# Minibinder design against the Afonbuvirus peptidase/signaling protein

Target, the peptidase/signaling protein from Afonbuvirus: MDRNELIDKLKPYFKIQELVCPHCYSKFGETSWQFISTELLSTLYVLRTKIFNKPITINTWKAGGQFSQRGLRCNMCQLVKNKSSIYLSAHCLGKAIDFNVKDLDSNAVNNIVRQNAELFEYPIRLEANTDGWSHCDCYVPYNSKEKIVIFTA

Starting binder: MSRDDDDELDLFEDFDEFEDMTADELKRLIRALLRENGYSEDEFRPVYFDNLPQLRMFLPQLRAQIKRRQ

All structures and outcomes described here are model predictions, and none has been checked by experiment.

## 1. Leu34→Phe and Ala64→Leu

With Leu34→Phe and Ala64→Leu, the binder was inferior by the score to the starting design, which remained the reference. In helix 3, Phe34 rested against target Leu88 as leucine had. In helix 5, Leu64 turned a marginal contact with target Asn75 into a fuller one, and binder Gln61 gained a backbone hydrogen bond with that asparagine. These contacts did not explain the decline.

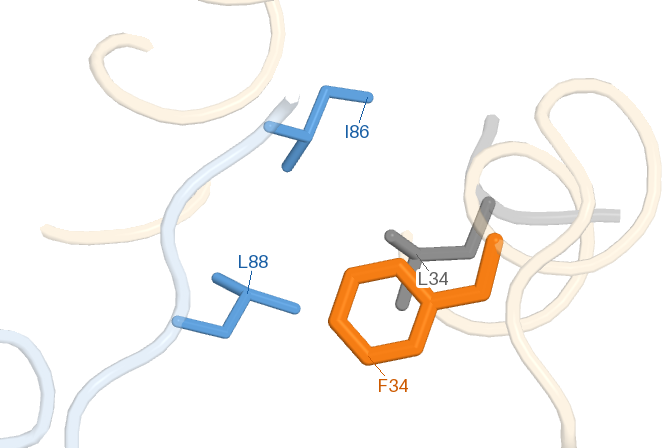
Leu34→Phe beside target Ile86 and Leu88, with the old side chain gray, the new one orange and target residues blue. Dashes in these pictures mark polar contacts in a single prediction; the text goes by what most predictions agree on, which may be fewer bonds.

## 2. Met57→Ile and Phe58→Ile

The helix 5 mutations Met57→Ile and Phe58→Ile scored as inferior and were dropped. Position 57 kept target Phe35 but lost Leu72, while position 58 kept target Leu93 but lost Leu88. Binder Gln54 also lost its packing and hydrogen bond with Phe35. Isoleucine, which branches close to the backbone, probably lacked the reach to span this hydrophobic surface.

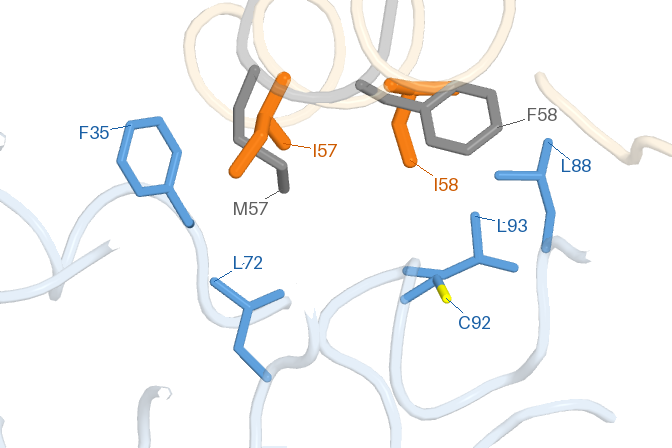
Met57→Ile and Phe58→Ile among target Phe35, Leu72, Leu88 and Leu93.

## 3. Arg69→His

Arg69→His, at the end of helix 5, was superior by the score and became the reference. Both side chains lay against target Ser84, Ser85 and Ile86, but arginine hydrogen-bonded to the backbone of Lys83 and Ser85, and histidine to that of Ser84 and Ser85. The compact ring may have fitted this loop with less loss of flexibility. Elsewhere, binder Leu11 lost contact with target Cys74.

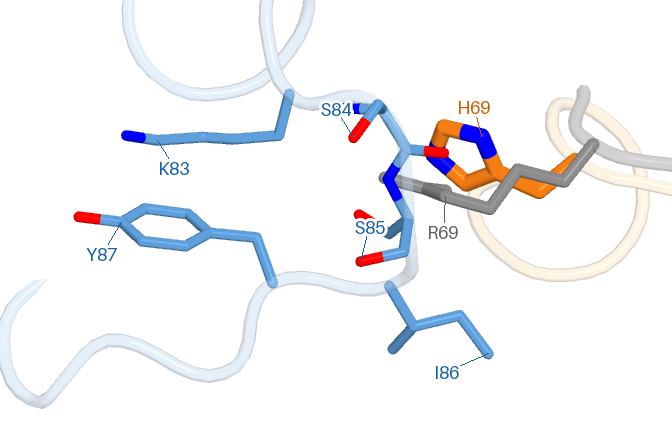
Arg69→His alongside target residues Lys83 through Tyr87.

## 4. Asn37→Gln

Asn37→Gln in helix 3 left the score essentially unchanged and was not kept. The longer amide still met target Ile86, so its extra reach found no new partner. Binder Tyr39 lost its hydrogen bond to the Ile86 backbone without an evident net cost.

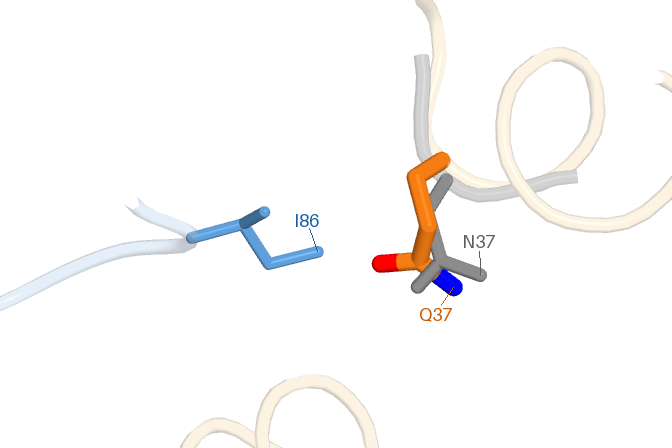
Asn37→Gln next to target Ile86.

## 5. Leu9→Asn and Met57→Phe

Combining Leu9→Asn with Met57→Phe gave a design superior by the score, and both mutations entered the reference. Position 9, in helix 1, had no lasting target contact before or after. Phe57 retained methionine's contacts with target Phe35 and Leu72 and added Cys24 and Phe28, while binder Asn51 came against target Arg3. The broad ring plausibly filled the hydrophobic patch more completely, although this step did not separate the mutations.

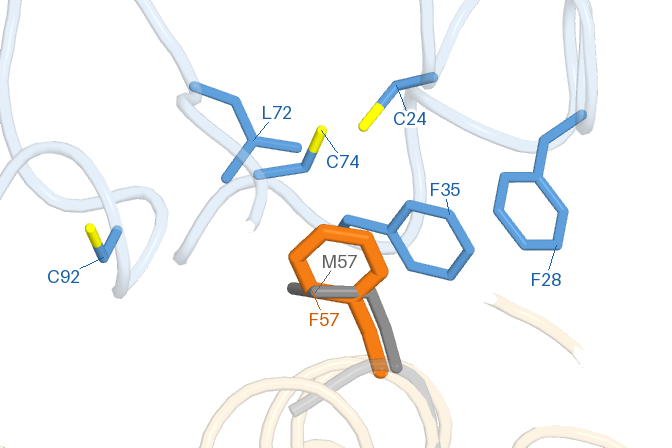
Met57→Phe amid target Cys24, Phe28, Phe35 and Leu72.

## 6. Phe15→Tyr and Glu43→Asp

Phe15→Tyr with Glu43→Asp scored about level with the reference, which stayed in place. In helix 2, Tyr15 preserved the aromatic contacts with target Phe28 and Phe35. In helix 4, Glu43 had only grazed target Tyr139, so little was given up when the shorter aspartate fell out of reach. Binder Phe12 also lost contact with target Cys74.

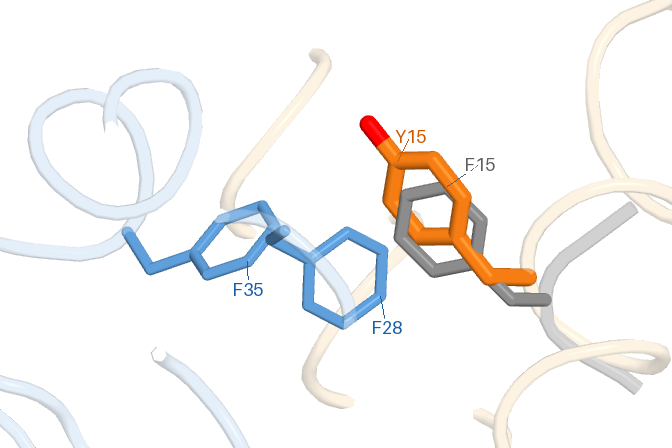
Phe15→Tyr facing target Phe28 and Phe35.

## 7. Leu11→Asn and Phe49→Met

Leu11→Asn and Phe49→Met together made no appreciable difference to the score, and neither was retained. In helix 1, Asn11 kept leucine's contact with target Met76 and added Asn75, against which binder Gln61 stopped packing. At loop position 49, methionine only brushed target Leu93, where phenylalanine had sat closely. Small gains and losses may have cancelled.

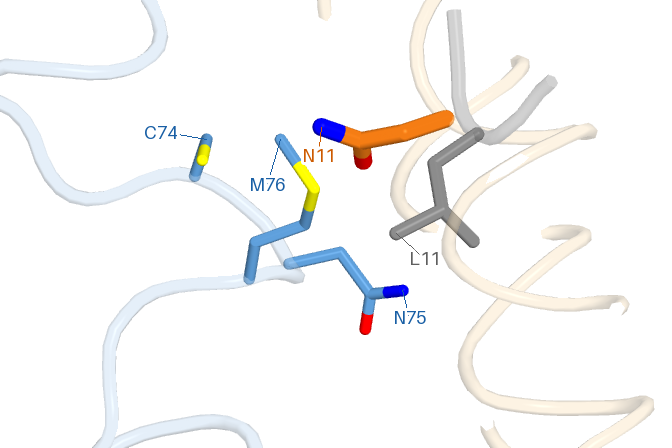
Leu11→Asn near target Cys74, Asn75 and Met76.

## 8. Phe15→Tyr and Phe44→Tyr

The design carrying Phe15→Tyr and Phe44→Tyr was comparable by the score, so the reference stood. Tyr15 again lay against target Phe28 and Phe35, and neither ring at position 44, in helix 4, engaged the target consistently. Binder Gln61 lost its packing with target Cys74, and binder Ile66 with target Ile86, at no apparent cost.

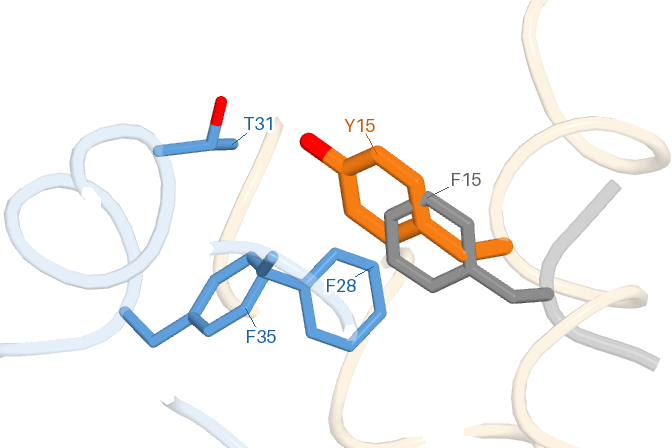
Phe15→Tyr with target Phe28, Thr31 and Phe35.

## 9. Phe15→Tyr

On its own, Phe15→Tyr was neither superior nor inferior by the score and was not adopted. Contacts with target Phe28 and Phe35 persisted, while binder Gln61 again parted from target Cys74. The shared ring apparently did the work here, with the hydroxyl tolerated but adding nothing.

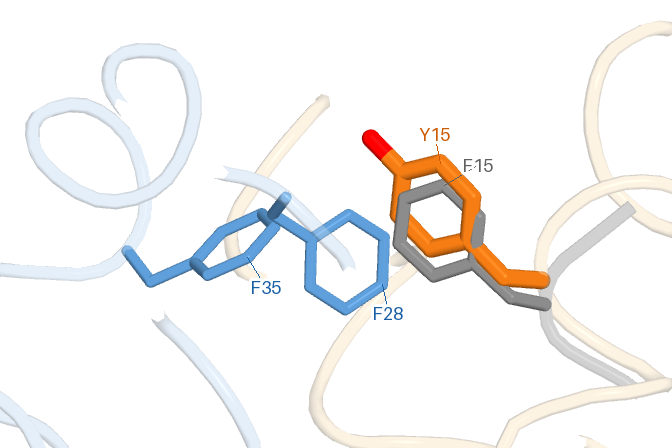
Phe15→Tyr beside the rings of target Phe28 and Phe35.

## 10. Gln65→Ser and Arg68→Gly

Gln65→Ser and Arg68→Gly, both in helix 5, proved inferior by the score and were discarded. Gln65 had leaned on target Tyr87 and hydrogen-bonded to its backbone, whereas serine only skimmed Asn75, Ile86 and Tyr87. Glycine gave up arginine's hydrogen bond to the target Asn75 backbone and its contact with Lys81. Binder Asn51 also left target Arg3. Long polar side chains were probably needed to reach these backbone groups, and glycine may also have destabilized the helix.

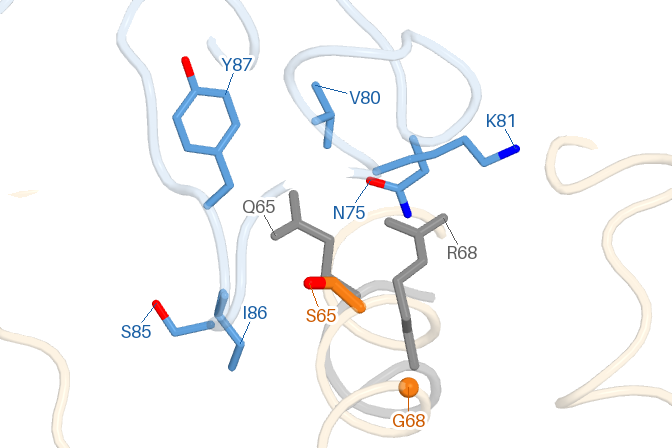
Gln65→Ser and Arg68→Gly near target Asn75, Lys81, Ile86 and Tyr87.

## 11. Glu8→Thr and Leu11→Phe

The score held about steady with Glu8→Thr and Leu11→Phe in helix 1, and the reference was retained. Both original residues had touched target Met76. Thr8 withdrew from the interface, while Phe11 kept Met76 and extended to target Phe28, Cys74 and Asn75. The wider footprint brought no net benefit, perhaps because the loss at position 8 offset it.

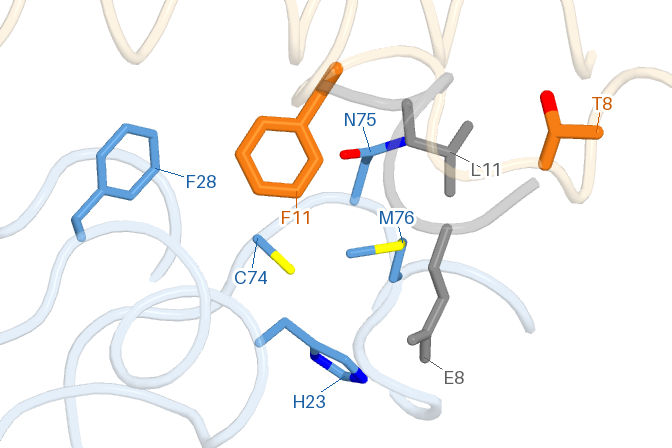
Glu8→Thr and Leu11→Phe with target His23, Phe28, Cys74, Asn75 and Met76.

## 12. Pro46→Ile and Phe49→Ile

Pro46→Ile plus Phe49→Ile was on a par with the reference and was not carried forward. In helix 4, Ile46 met target Tyr139 as proline had. Ile49 had only a glancing contact with target Leu93, and binder Gln61 lost its packing against target Asn75. As in step 7, a looser fit at position 49 seemed tolerable.

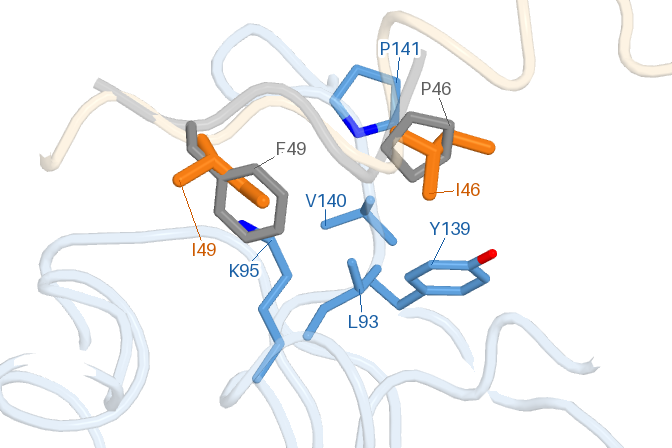
Pro46→Ile and Phe49→Ile near target Leu93, Lys95 and Tyr139.

## 13. Leu62→Tyr and His69→Thr

By the score, the helix 5 pair Leu62→Tyr and His69→Thr was inferior, leaving the reference unchanged. Tyr62 settled against target Ile86 and Leu88, which leucine had scarcely reached. Thr69 still touched target Ser85 and Ile86 but lost Ser84 and histidine's hydrogen bonds to the loop backbone. Binder Val47, Gln54 and Arg68 also lost contact with target Leu93, Ser37 and Lys81, respectively. Either the missing hydrogen bonds or a shift caused by the bulky tyrosine could have been responsible.

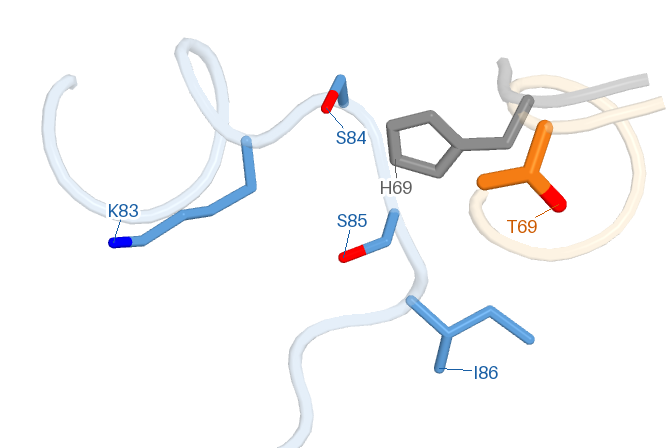
His69→Thr beside target Lys83, Ser84, Ser85 and Ile86.

## 14. Asn51→Tyr

The loop mutation Asn51→Tyr gave an inferior score and was set aside. Tyrosine kept the contact with target Arg3 and added Gln34, but binder Pro53 separated from target Phe35. The large ring may have crowded this part of the interface, though the contacts alone did not establish a cause.

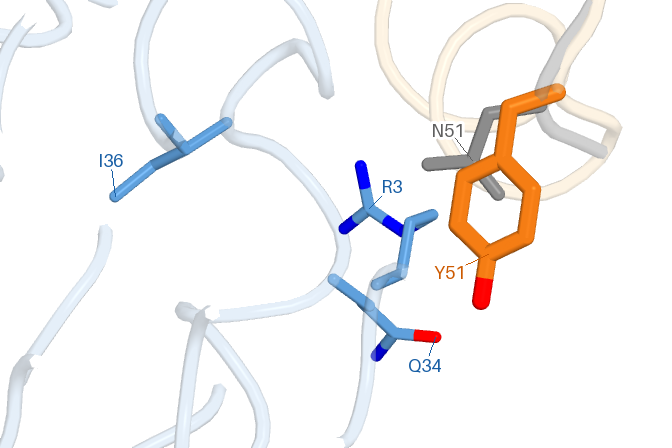
Asn51→Tyr among target Arg3, Gln34 and Ile36.

## 15. Pro46→Tyr and Phe57→Tyr

Pro46→Tyr and Phe57→Tyr were together superior by the score and formed the new reference. Where proline had touched only target Tyr139, Tyr46 lay along Tyr139, Val140 and Pro141. Nearby, binder Arg45 gained a backbone-to-backbone hydrogen bond with target Tyr142, and binder Tyr48 bonded to the Val140 backbone. Tyr57 kept phenylalanine's partners, target Cys24, Phe28, Phe35 and Leu72.

Binder Leu62 also closed onto target Leu88. In exchange, binder Tyr39 lost its hydrogen bond to target Ile86, and binder Val47 and Pro53 loosened from target Leu93 and Phe35, respectively. Closer pairing with the Tyr139–Tyr142 segment was a plausible source of the gain, but neither mutation was tried alone.

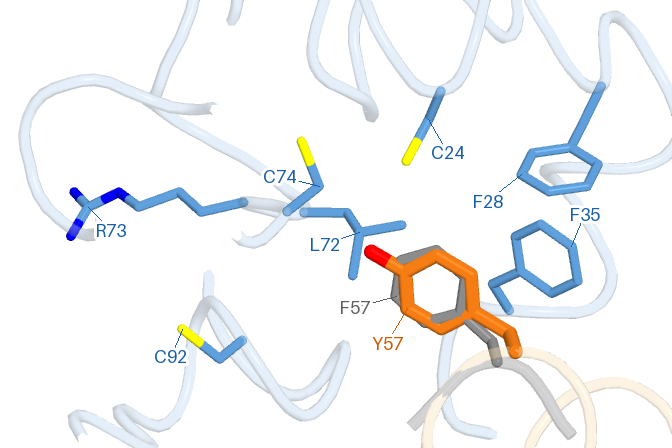
Phe57→Tyr amid target Cys24, Phe28, Phe35 and Leu72.

## 16. Arg45→Met and Val47→Ser

Introducing Arg45→Met and Val47→Ser made the design inferior by the score, and neither was kept. In helix 4, Met45 lost arginine's contact with target Pro141 and the backbone hydrogen bond with Tyr142. Loop position 47 traded a faint contact with target Leu93 for one with Lys95. Binder Tyr48 lost its bond to target Val140, and binder Leu62 loosened from target Leu88, although binder Gln61 gained a hydrogen bond to target Asn75. The decline likely reflected disrupted pairing along the Tyr139–Tyr142 segment.

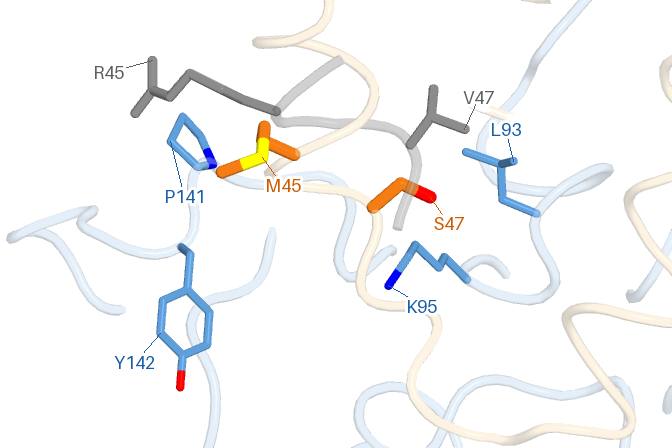
Arg45→Met and Val47→Ser with target Leu93, Lys95, Pro141 and Tyr142.

## 17. Glu8→Leu

Glu8→Leu scored much like the reference and did not replace it. The glutamate, by then in a salt bridge with target Lys81, gave way to a leucine resting on target His23. Binder Tyr48 gained a backbone hydrogen bond with target Lys95. The salt bridge appeared to be replaceable.

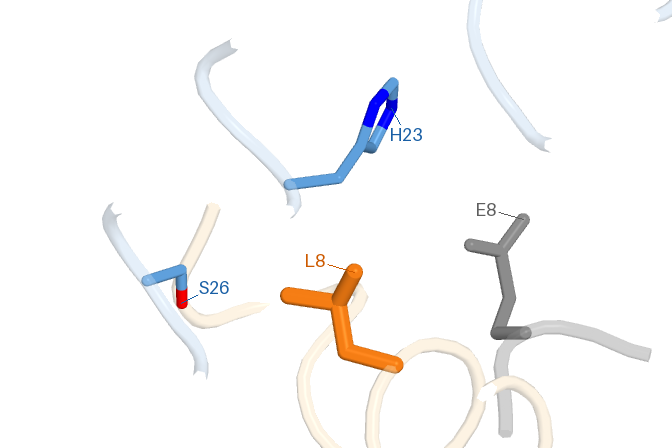
Glu8→Leu near target His23 and Ser26, with the old binder superimposed on the new pose.

## 18. Tyr39→Phe

Tyr39→Phe was roughly equivalent by the score, and the reference kept its tyrosine. Either ring at this loop position covered target Ile86 and Leu88. Tyr39 had already lost its hydrogen bond to the target, which may explain why the hydroxyl was dispensable. Binder Tyr48 gained a backbone hydrogen bond with target Lys95, while binder Asn51 lost one with target Gln34.

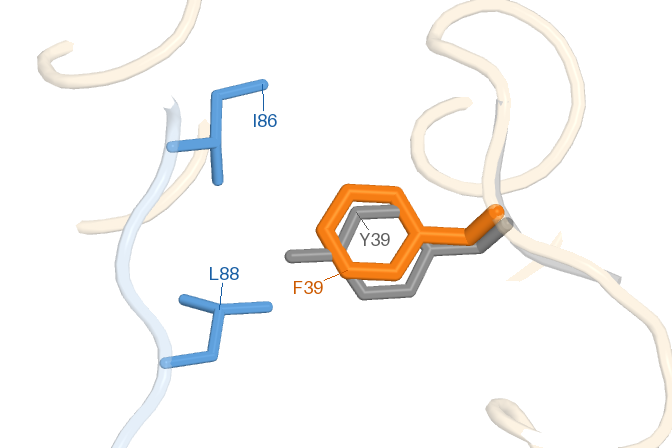
Tyr39→Phe beside target Ile86 and Leu88.

## Final design

The best design came from step 15 and carried Leu9→Asn, Pro46→Tyr, Met57→Tyr and Arg69→His. It was far superior to the start by the score, and its interface was predicted with confidence.

Final binder: MSRDDDDENDLFEDFDEFEDMTADELKRLIRALLRENGYSEDEFRYVYFDNLPQLRYFLPQLRAQIKRHQ

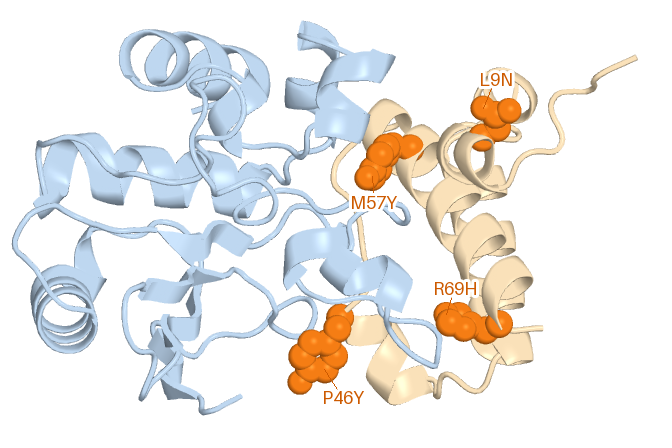
The final complex, with the target pale blue, the binder pale orange and side chains that differ from the start as orange spheres.

## What this target wants from a binder

The predictions favored a hydrophobic center on helix 5, with an aromatic ring at binder position 57 against target Cys24, Phe28, Phe35 and Leu72, and binder Phe58 over target Leu88 and Leu93. Around it, they favored polar side chains able to reach the target's backbone: binder Gln54, Gln61, Gln65, Arg68 and His69. Only the histidine's benefit was shown in isolation. Along target Tyr139–Tyr142, the favored arrangement combined an aromatic residue at binder position 46 with hydrogen bonds from binder Arg45 and Tyr48.

Binder positions 8, 11, 15, 37, 39 and 49 accepted the substitutions tried without net gain. The predictions disfavored tyrosine at 51 and, as pairs, isoleucines at 57 and 58, small residues at 65 and 68, Tyr62 with Thr69, and Met45 with Ser47. Added bulk was no guarantee of stronger predicted binding, particularly when established contacts were lost along the way.